The starting design is a 118-residue nanobody set against the strands and neighbouring loops of a PaaI family thioesterase from Aeromonas. All structures and binding outcomes here are computed predictions, not measurements.

Target: RVFLTDERYQGYTGILHGGMTSTLLDAVMTHCLLQQGIKGLTAELTIRFVVPINIGSKIYLSAQIVDQGHGIHRLNAVASVDGVVVAKASAKFIEKKVNDRSFINEE

Starting design: EVQLVESGGGLVQPGRSLTLSCAASGFTVSDWQMGWYRQAPGKQRELVAAIIFRAIFVADSVKGRFTISRDNAKNSIYLQMNSLRPEDTALYYCAAIDVFEDPPKTYWGQGTQVTVSS

Modelled complex:
């Protein structure tokens, strides 16, 4: 998954806001679980900012499930620019049980 | 012990293809960043292609000609090199990085030579 950055998302001039990077990493992990039919709530999120991300960069986001069981899902994610990992995340998600059919309905 | 063994290099004519292989041991290739780098004489080592989880990067200079892939069952990565040009001549290295280690450490293979010449 790819995200194109611009000045709307900056913190310091020319640099992507760390909060935006965090949101992208959480989103790619949440999406990874949704593709498996799992609706999870973020219980823990640890992010390492490896290098500053310049505004105008094309960010590639990818996530992987690394452990699952008992309604708990652990994922890793990376953000990369030009093949270099610029930020990484680890998260624990707690599975939310869906008890409303209109919410699950895929019409 | 982390080990990376490259193979598949050789001398080929321009326009031909080669497939490089990198067999890994001591870790699982799907958990780490894997990549191909190359270094021509007198030049700096440059990233050619990388794979991490489901994300793939290919350098602009080889885009459309080179493809990286991963075979988890063989714990290996490959570089398919098509339409080879003399400027692709270099020593090609497999690299592996546990990106979740801090600081990350890069492990290198010994390299396999690719020579593109008439």
């Amino acid at each position: 998954r790819v995200f194109l950055t611009d000045e709307r998302y900056q913190g310091y001039t020319g640099i992507l806001h760390g909060g935006m990077t965090s949101t992208l990493l959480d989103a790619v992990m949440t999406h990874c679980l949704l593709q498996q039919g799992i609706k999870g709530l973020t219980a823990e999120l640890t992010i390492r900012f490896v290098v500053p991300i310049n505004i105008g960069s094309k960010i590639y986001l990818s996530a992987q499930i690394v452990d699952q069981g008992h309604g708990i899902h652990r994922l890793n994610a990376v953000a990369s620019v030009d093949g270099v990992v610029v930020a990484k995340a680890s998260a624990k998600f707690i599975e939310k049980k869906v008890n409303d059919r209109s919410f699950i309905n895929e019409e | 012990e982390v080990q990376l063994v490259e193979s598949g290099g050789g001398l080929v004519q321009p326009g031909r293809s080669l497939t490089l292989s990198c067999a890994a041991s001591g870790f699982t290739v799907s958990d780490w960043q894997m990549g191909w780098y190359r270094q021509a004489p007198g030049k700096q080592r440059e990233l050619v292609a990388a794979i991490i989880f489901r994300a793939i990067f290919v350098a602009d200079s080889v885009k459309g000609r080179f493809t990286i892939s991963r075979d988890n069952a063989k714990n290996s990565i490959y570089l398919q090199m098509n339409s080879l040009r003399p400027e692709d001549t270099a020593l090609y290295y497999c690299a592996a990085i546990d990106v979740f280690e801090d600081p990350p450490k890069t492990y290198w293979g010994q390299g396999t030579q690719v020579t593109v010449s008439s």

Numbering is sequential along each chain and follows no antibody scheme. From the binder's CDR2, Ile52 and Phe53 lie on the strands around target Val78, while Phe57 rests on a loop. CDR1 hydrogen-bonds to target Gln64 and Gly83, and CDR3 runs alongside target Lys88 and reaches Arg48. Every change is made in the binder and compared with the baseline, the best design so far.

## Design 1: Gln33Leu

Gln33Leu, in CDR1, is predicted to diminish binding and is dropped. Glutamine hydrogen-bonds to the backbone of target Gly83. Leucine's side chain cannot, which may explain why this variant has no reliable placement on the target.

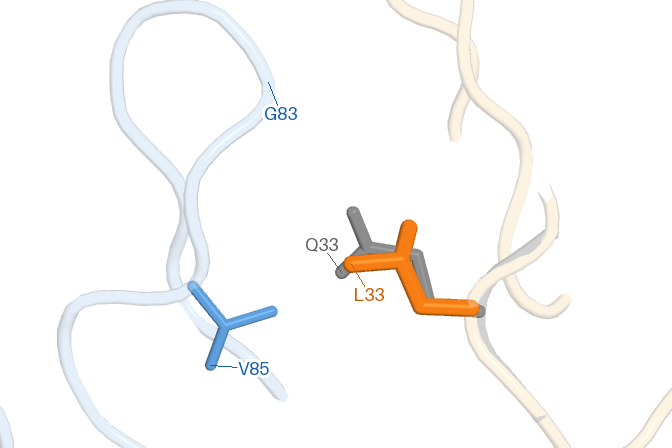
Gln33Leu laid onto the baseline pose, with the old side chain in gray, the new one in orange, and target Gly83 and Val85 in blue. These views use one predicted model apiece and draw its polar contacts as dashes; some don't hold up in repeat predictions, and the text doesn't count them.

## Design 2: Phe53Leu

Phe53Leu, in CDR2, is predicted to diminish binding sharply, so Phe53 stays. Its ring spans two target strands, Ser62 to Gln64 and Asn76 to Val78. The leucine variant's pose is uncertain; a smaller, branched side chain probably covers this patch poorly.

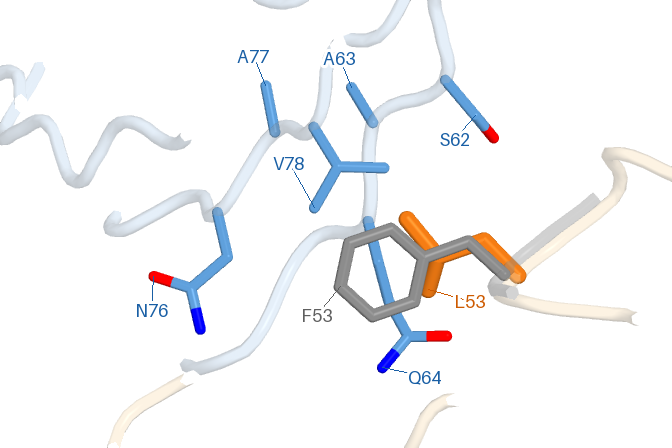
Phe53Leu overlaid on the baseline pose beside target Ser62, Gln64, Asn76 and Val78.

## Design 3: Phe100Trp

In CDR3, Phe100Trp is predicted to boost binding, and this design becomes the baseline. Both rings lie against target Asn76, Val78 and Lys88, but the larger indole plausibly covers them more fully. Binder Val99 also gains a contact with target Val85, which may contribute.

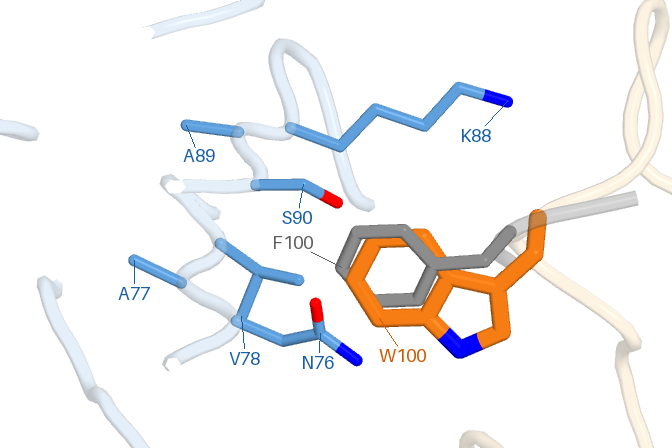
Phe100Trp with target Asn76 to Val78 and Lys88 to Ser90.

## Design 4: Asp102Trp

Asp102Trp, further along CDR3, is predicted to diminish binding greatly and is set aside. Aspartate forms a salt bridge with target Arg48. Tryptophan removes the charge and adds bulk, and either could explain why no dependable pose emerges.

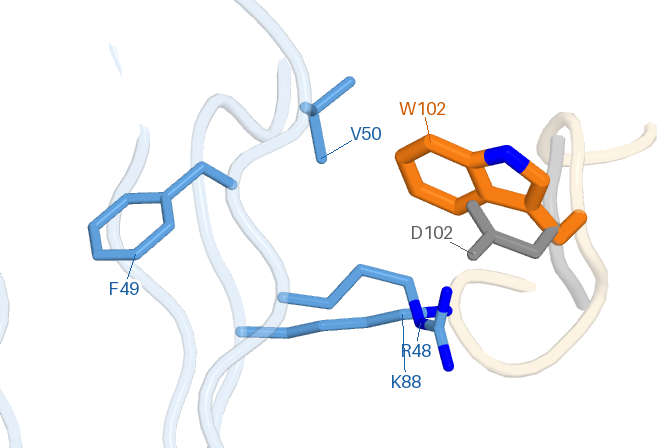
Asp102Trp near target Arg48, Val50 and Lys88.

## Design 5: Ser30Thr

Ser30Thr, in CDR1, leaves predicted binding about level, and the baseline keeps serine. Ser30 has a backbone hydrogen bond with target Gln64, whereas threonine only grazes that residue. The bond seems to matter little by itself.

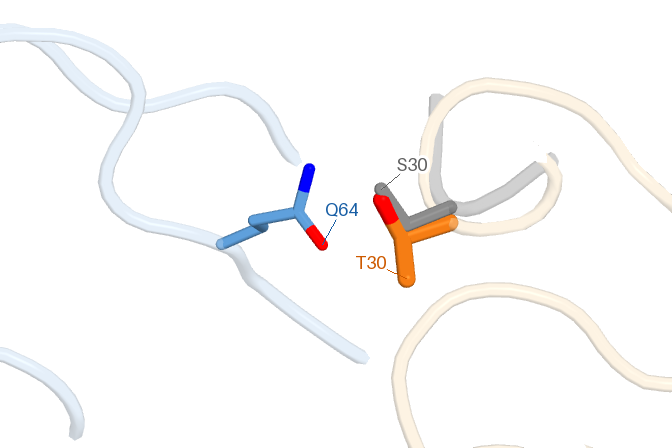
Ser30Thr beside target Gln64.

## Design 6: Glu101Asp

Glu101Asp is predicted to diminish binding and is not kept. This CDR3 residue makes a backbone hydrogen bond with target Lys88 both before and after the change. The side chain is one carbon shorter with the same charge, and the contacts do not explain the loss.

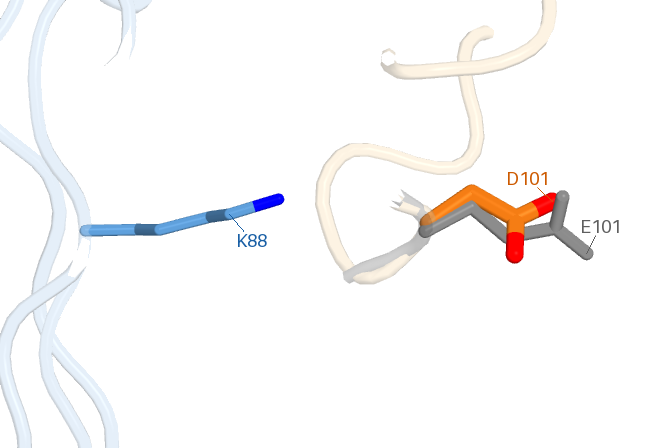
Glu101Asp next to target Lys88.

## Design 7: Phe53Leu

Phe53Leu, now on the baseline carrying Trp100, is again predicted to diminish binding sharply and is dropped. Without the ring across the strands bearing target Ser62 and Val78, the binder cannot be placed reliably. Trp100 apparently does not compensate.

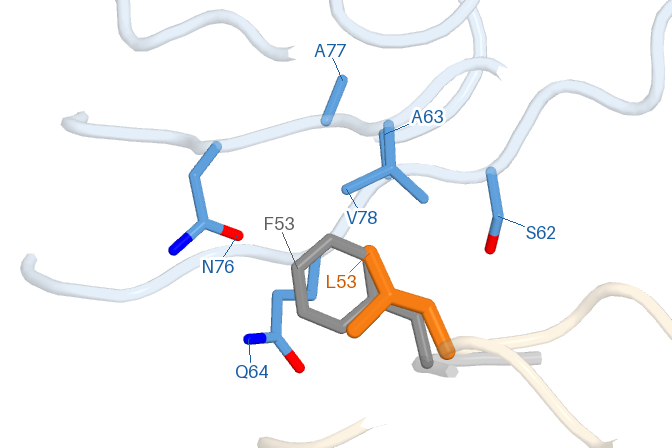
Phe53Leu with target Ser62 to Gln64 and Asn76 to Val78.

## Design 8: Trp100Ser

Trp100Ser is predicted to diminish binding severely, so tryptophan remains. Serine is probably too small to replace the indole against target Asn76, Val78 and Lys88, and the variant's position on the target is unresolved.

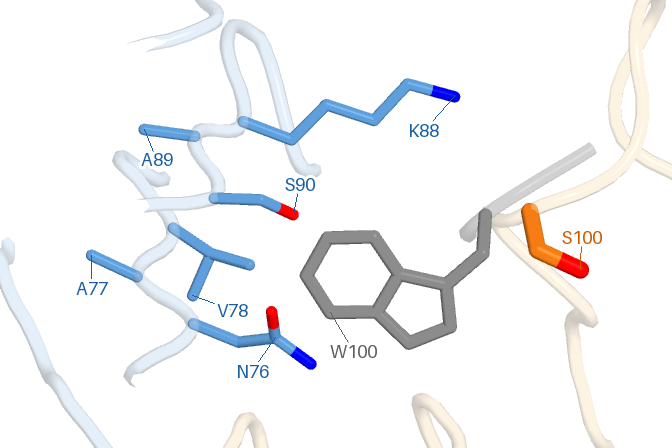
Trp100Ser laid onto the baseline pose near target Asn76, Val78 and Lys88.

## Design 9: Gln33Thr

Back in CDR1, Gln33Thr is predicted to diminish binding greatly and is discarded. No trustworthy pose results. Threonine can hydrogen-bond, but is likely too short to reach the backbone of target Gly83 as glutamine does. Together with the leucine result, this suggests a need for both reach and polarity.

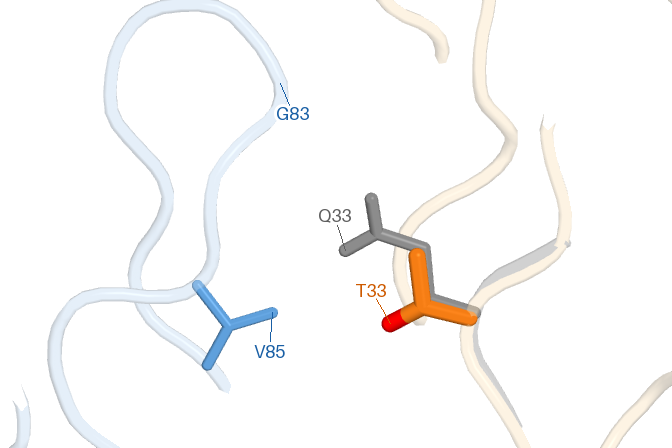
Gln33Thr overlaid on the baseline pose by target Gly83 and Val85.

## Design 10: Phe57Ser

Phe57Ser, in CDR2, is predicted to diminish binding steeply, and the baseline stands. The ring rests on target Asp82 and Gly83, where glycine leaves the loop backbone open to a flat partner. Serine offers no such surface, perhaps the reason its pose is uncertain.

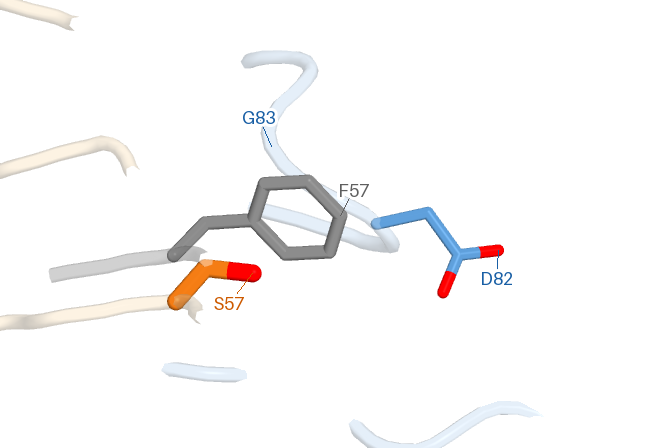
Phe57Ser at target Asp82 and Gly83.

## Design 11: Phe57Gln

At the same position, Phe57Gln is predicted to diminish binding and is not carried forward. Glutamine gives up the ring's loop contacts to touch target Tyr60 and hydrogen-bond to target Ser80.

The wider interface shifts too. Binder Tyr37 gains a hydrogen bond to the backbone of target Gly83, binder Leu47 meets target Asp82, and binder Ile52 gains a backbone hydrogen bond with target Ser62. Meanwhile, binder Ser30 and Asp31 lose their bonds to target Gln64, and binder Trp100 loses contact with target Lys88. The losses appear to outweigh the gains.

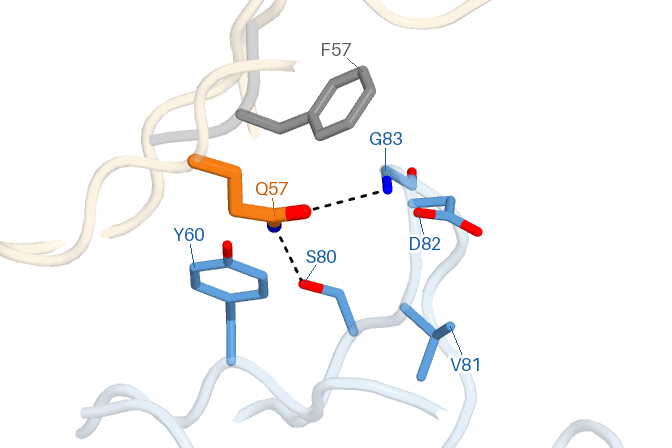
Phe57Gln among target Tyr60, Ser80, Asp82 and Gly83.

## Design 12: Phe57Tyr

With Phe57Tyr, predicted binding is essentially unchanged, so phenylalanine stays. Tyrosine rests on the same target residues, Asp82 and Gly83, and binder Asp102 adds a packing contact with target Arg48. The ring seems to be what counts, with the hydroxyl merely tolerated.

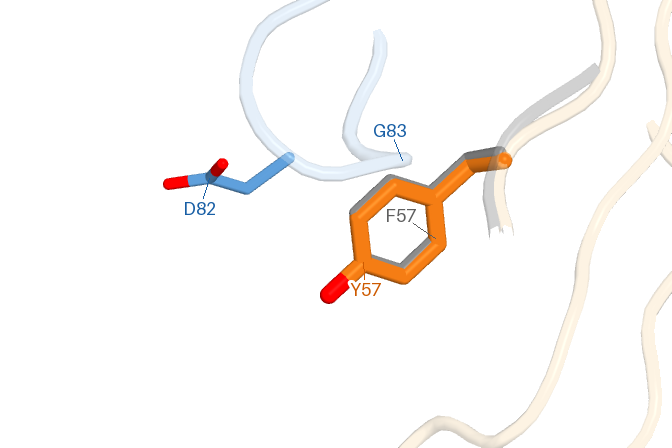
Phe57Tyr beside target Asp82 and Gly83.

## Design 13: Phe53Ile

Phe53Ile is predicted to diminish binding greatly and is dropped. Like leucine, isoleucine yields no convincing pose. Hydrophobicity alone appears insufficient where the flat ring bridges the strands around target Ala63 and Ala77.

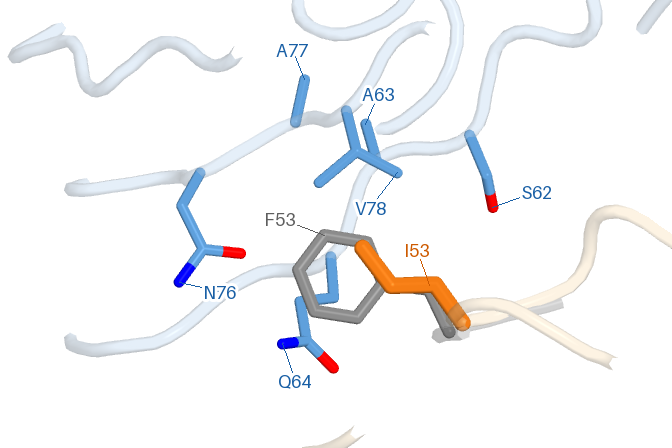
Phe53Ile with target Ser62 to Gln64 and Asn76 to Val78.

## Design 14: Ala55Ile

Ala55Ile, in CDR2, is predicted to boost binding strongly and joins Trp100 in the baseline. Alanine only brushes target Ser62, while isoleucine settles against target Tyr60, Leu61, Ser62 and Ser80. The larger nonpolar side chain likely fills space over the strands that a methyl group leaves empty.

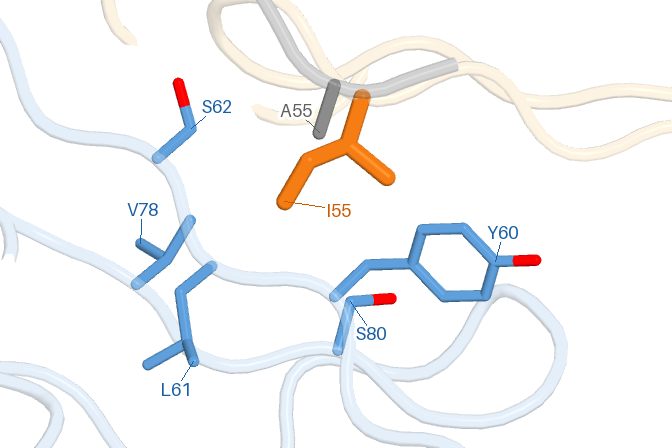
Ala55Ile among target Tyr60, Leu61, Ser62 and Ser80.

## Design 15: Ile52Arg

Also in CDR2, Ile52Arg is predicted to diminish binding severely, so isoleucine is retained. It makes a nonpolar contact with target Val78. The arginine variant has no reliable pose, plausibly because a long, charged side chain is costly to bury there.

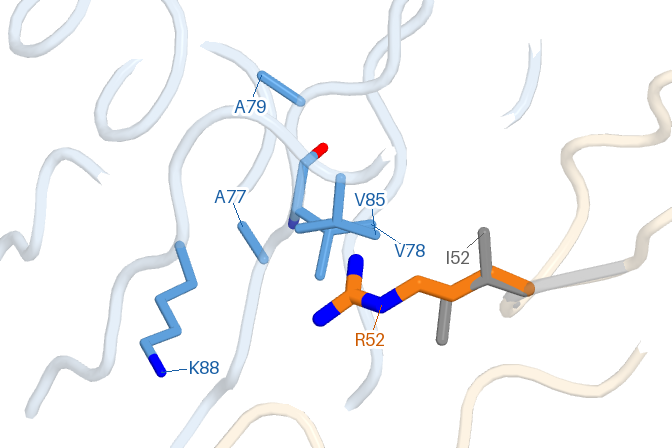
Ile52Arg laid onto the baseline pose near target Val78, Val85 and Lys88.

## Design 16: Asp102Gln

Asp102Gln is predicted to diminish binding and is set aside. The salt bridge with target Arg48 gives way to a hydrogen bond with target Lys88. That neutral contact seems an incomplete substitute for the charge pair.

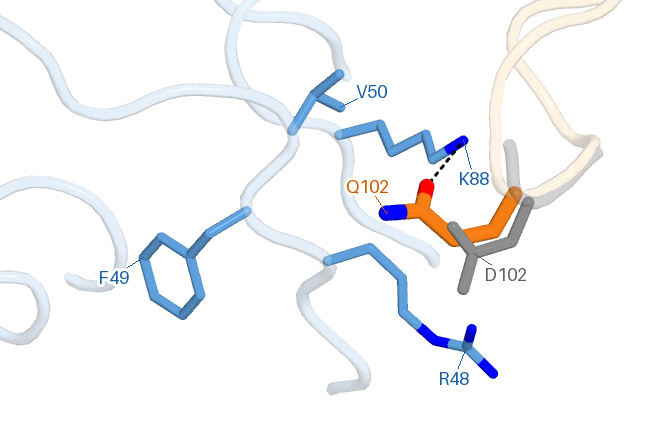
Asp102Gln near target Arg48, Val50 and Lys88.

## Design 17: Trp100Tyr

Trp100Tyr is predicted to diminish binding sharply, leaving the baseline as it is. With tyrosine replacing the indole on target Asn76, Val78 and Lys88, the pose becomes uncertain. Phenylalanine makes these contacts in the starting design, so smaller size is unlikely to be the whole cause; the hydroxyl may be poorly accommodated.

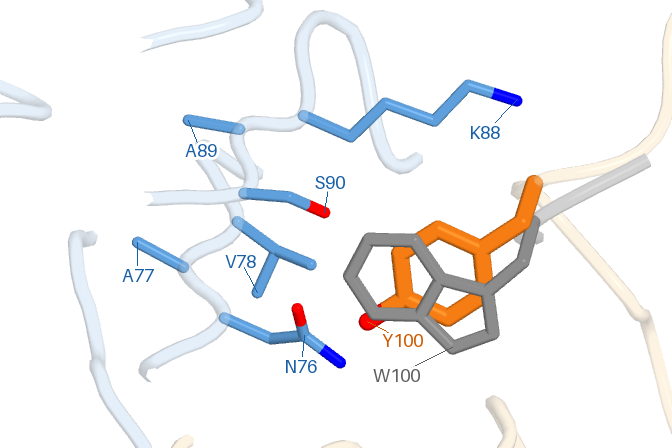
Trp100Tyr overlaid on the baseline pose by target Asn76, Val78 and Lys88.

## Design 18: Phe53His

Phe53His is predicted to diminish binding greatly and is not kept. Histidine still touches target Ser62, Gln64 and Val78 and hydrogen-bonds to the first two, but no longer covers Ala63, Asn76 or Ala77. Binder Asp31 also loses its hydrogen bond to target Gln64, and binder Arg54 its backbone bond with target Ser62. The smaller, polar ring may compete for these partners while burying less surface.

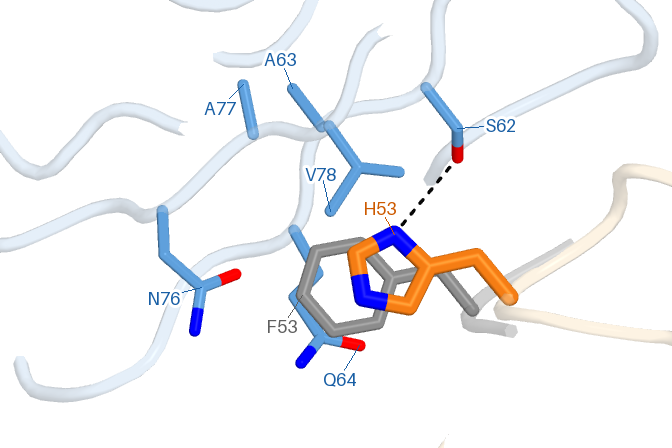
Phe53His with target Ser62 to Gln64 and Asn76 to Val78.

## The best design

Design 14, carrying Phe100Trp and Ala55Ile, ranks highest. Its interface is modelled with confidence, and its predicted binding is far better than that of the starting design.

Final sequence: EVQLVESGGGLVQPGRSLTLSCAASGFTVSDWQMGWYRQAPGKQRELVAAIIFRIIFVADSVKGRFTISRDNAKNSIYLQMNSLRPEDTALYYCAAIDVWEDPPKTYWGQGTQVTVSS

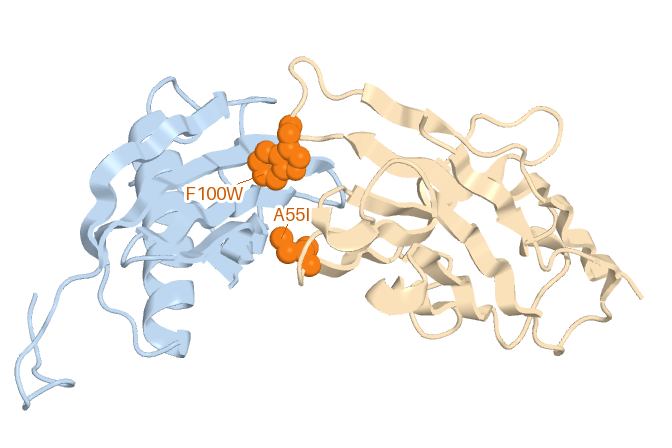
The final complex, with the target in pale blue, the binder in pale orange, and binder Ile55 and Trp100 as orange spheres.

## What the target wants

The predictions favor broad, largely nonpolar coverage of the strands around target Ser62 and Val78. On the binder, that means isoleucine at 52 and 55, phenylalanine at 53 and tryptophan at 100. Position 57 calls for a flat ring, phenylalanine or tyrosine, over the target's Asp82 and Gly83 loop.

Around this core, the predictions favor polar side chains with the appropriate reach and charge: binder Gln33 for the backbone of target Gly83, and binder Asp102 for target Arg48. Glutamate is preferred to aspartate at 101, for reasons the contacts leave open.

The binder changes to avoid, on these predictions, are arginine at 52, an aliphatic residue or histidine at 53, loss of the ring at 57, serine or tyrosine at 100, a shorter or nonpolar side chain at 33, and loss of the charge at 102. In these designs, new hydrogen bonds do not make up for lost ring packing or a lost salt bridge.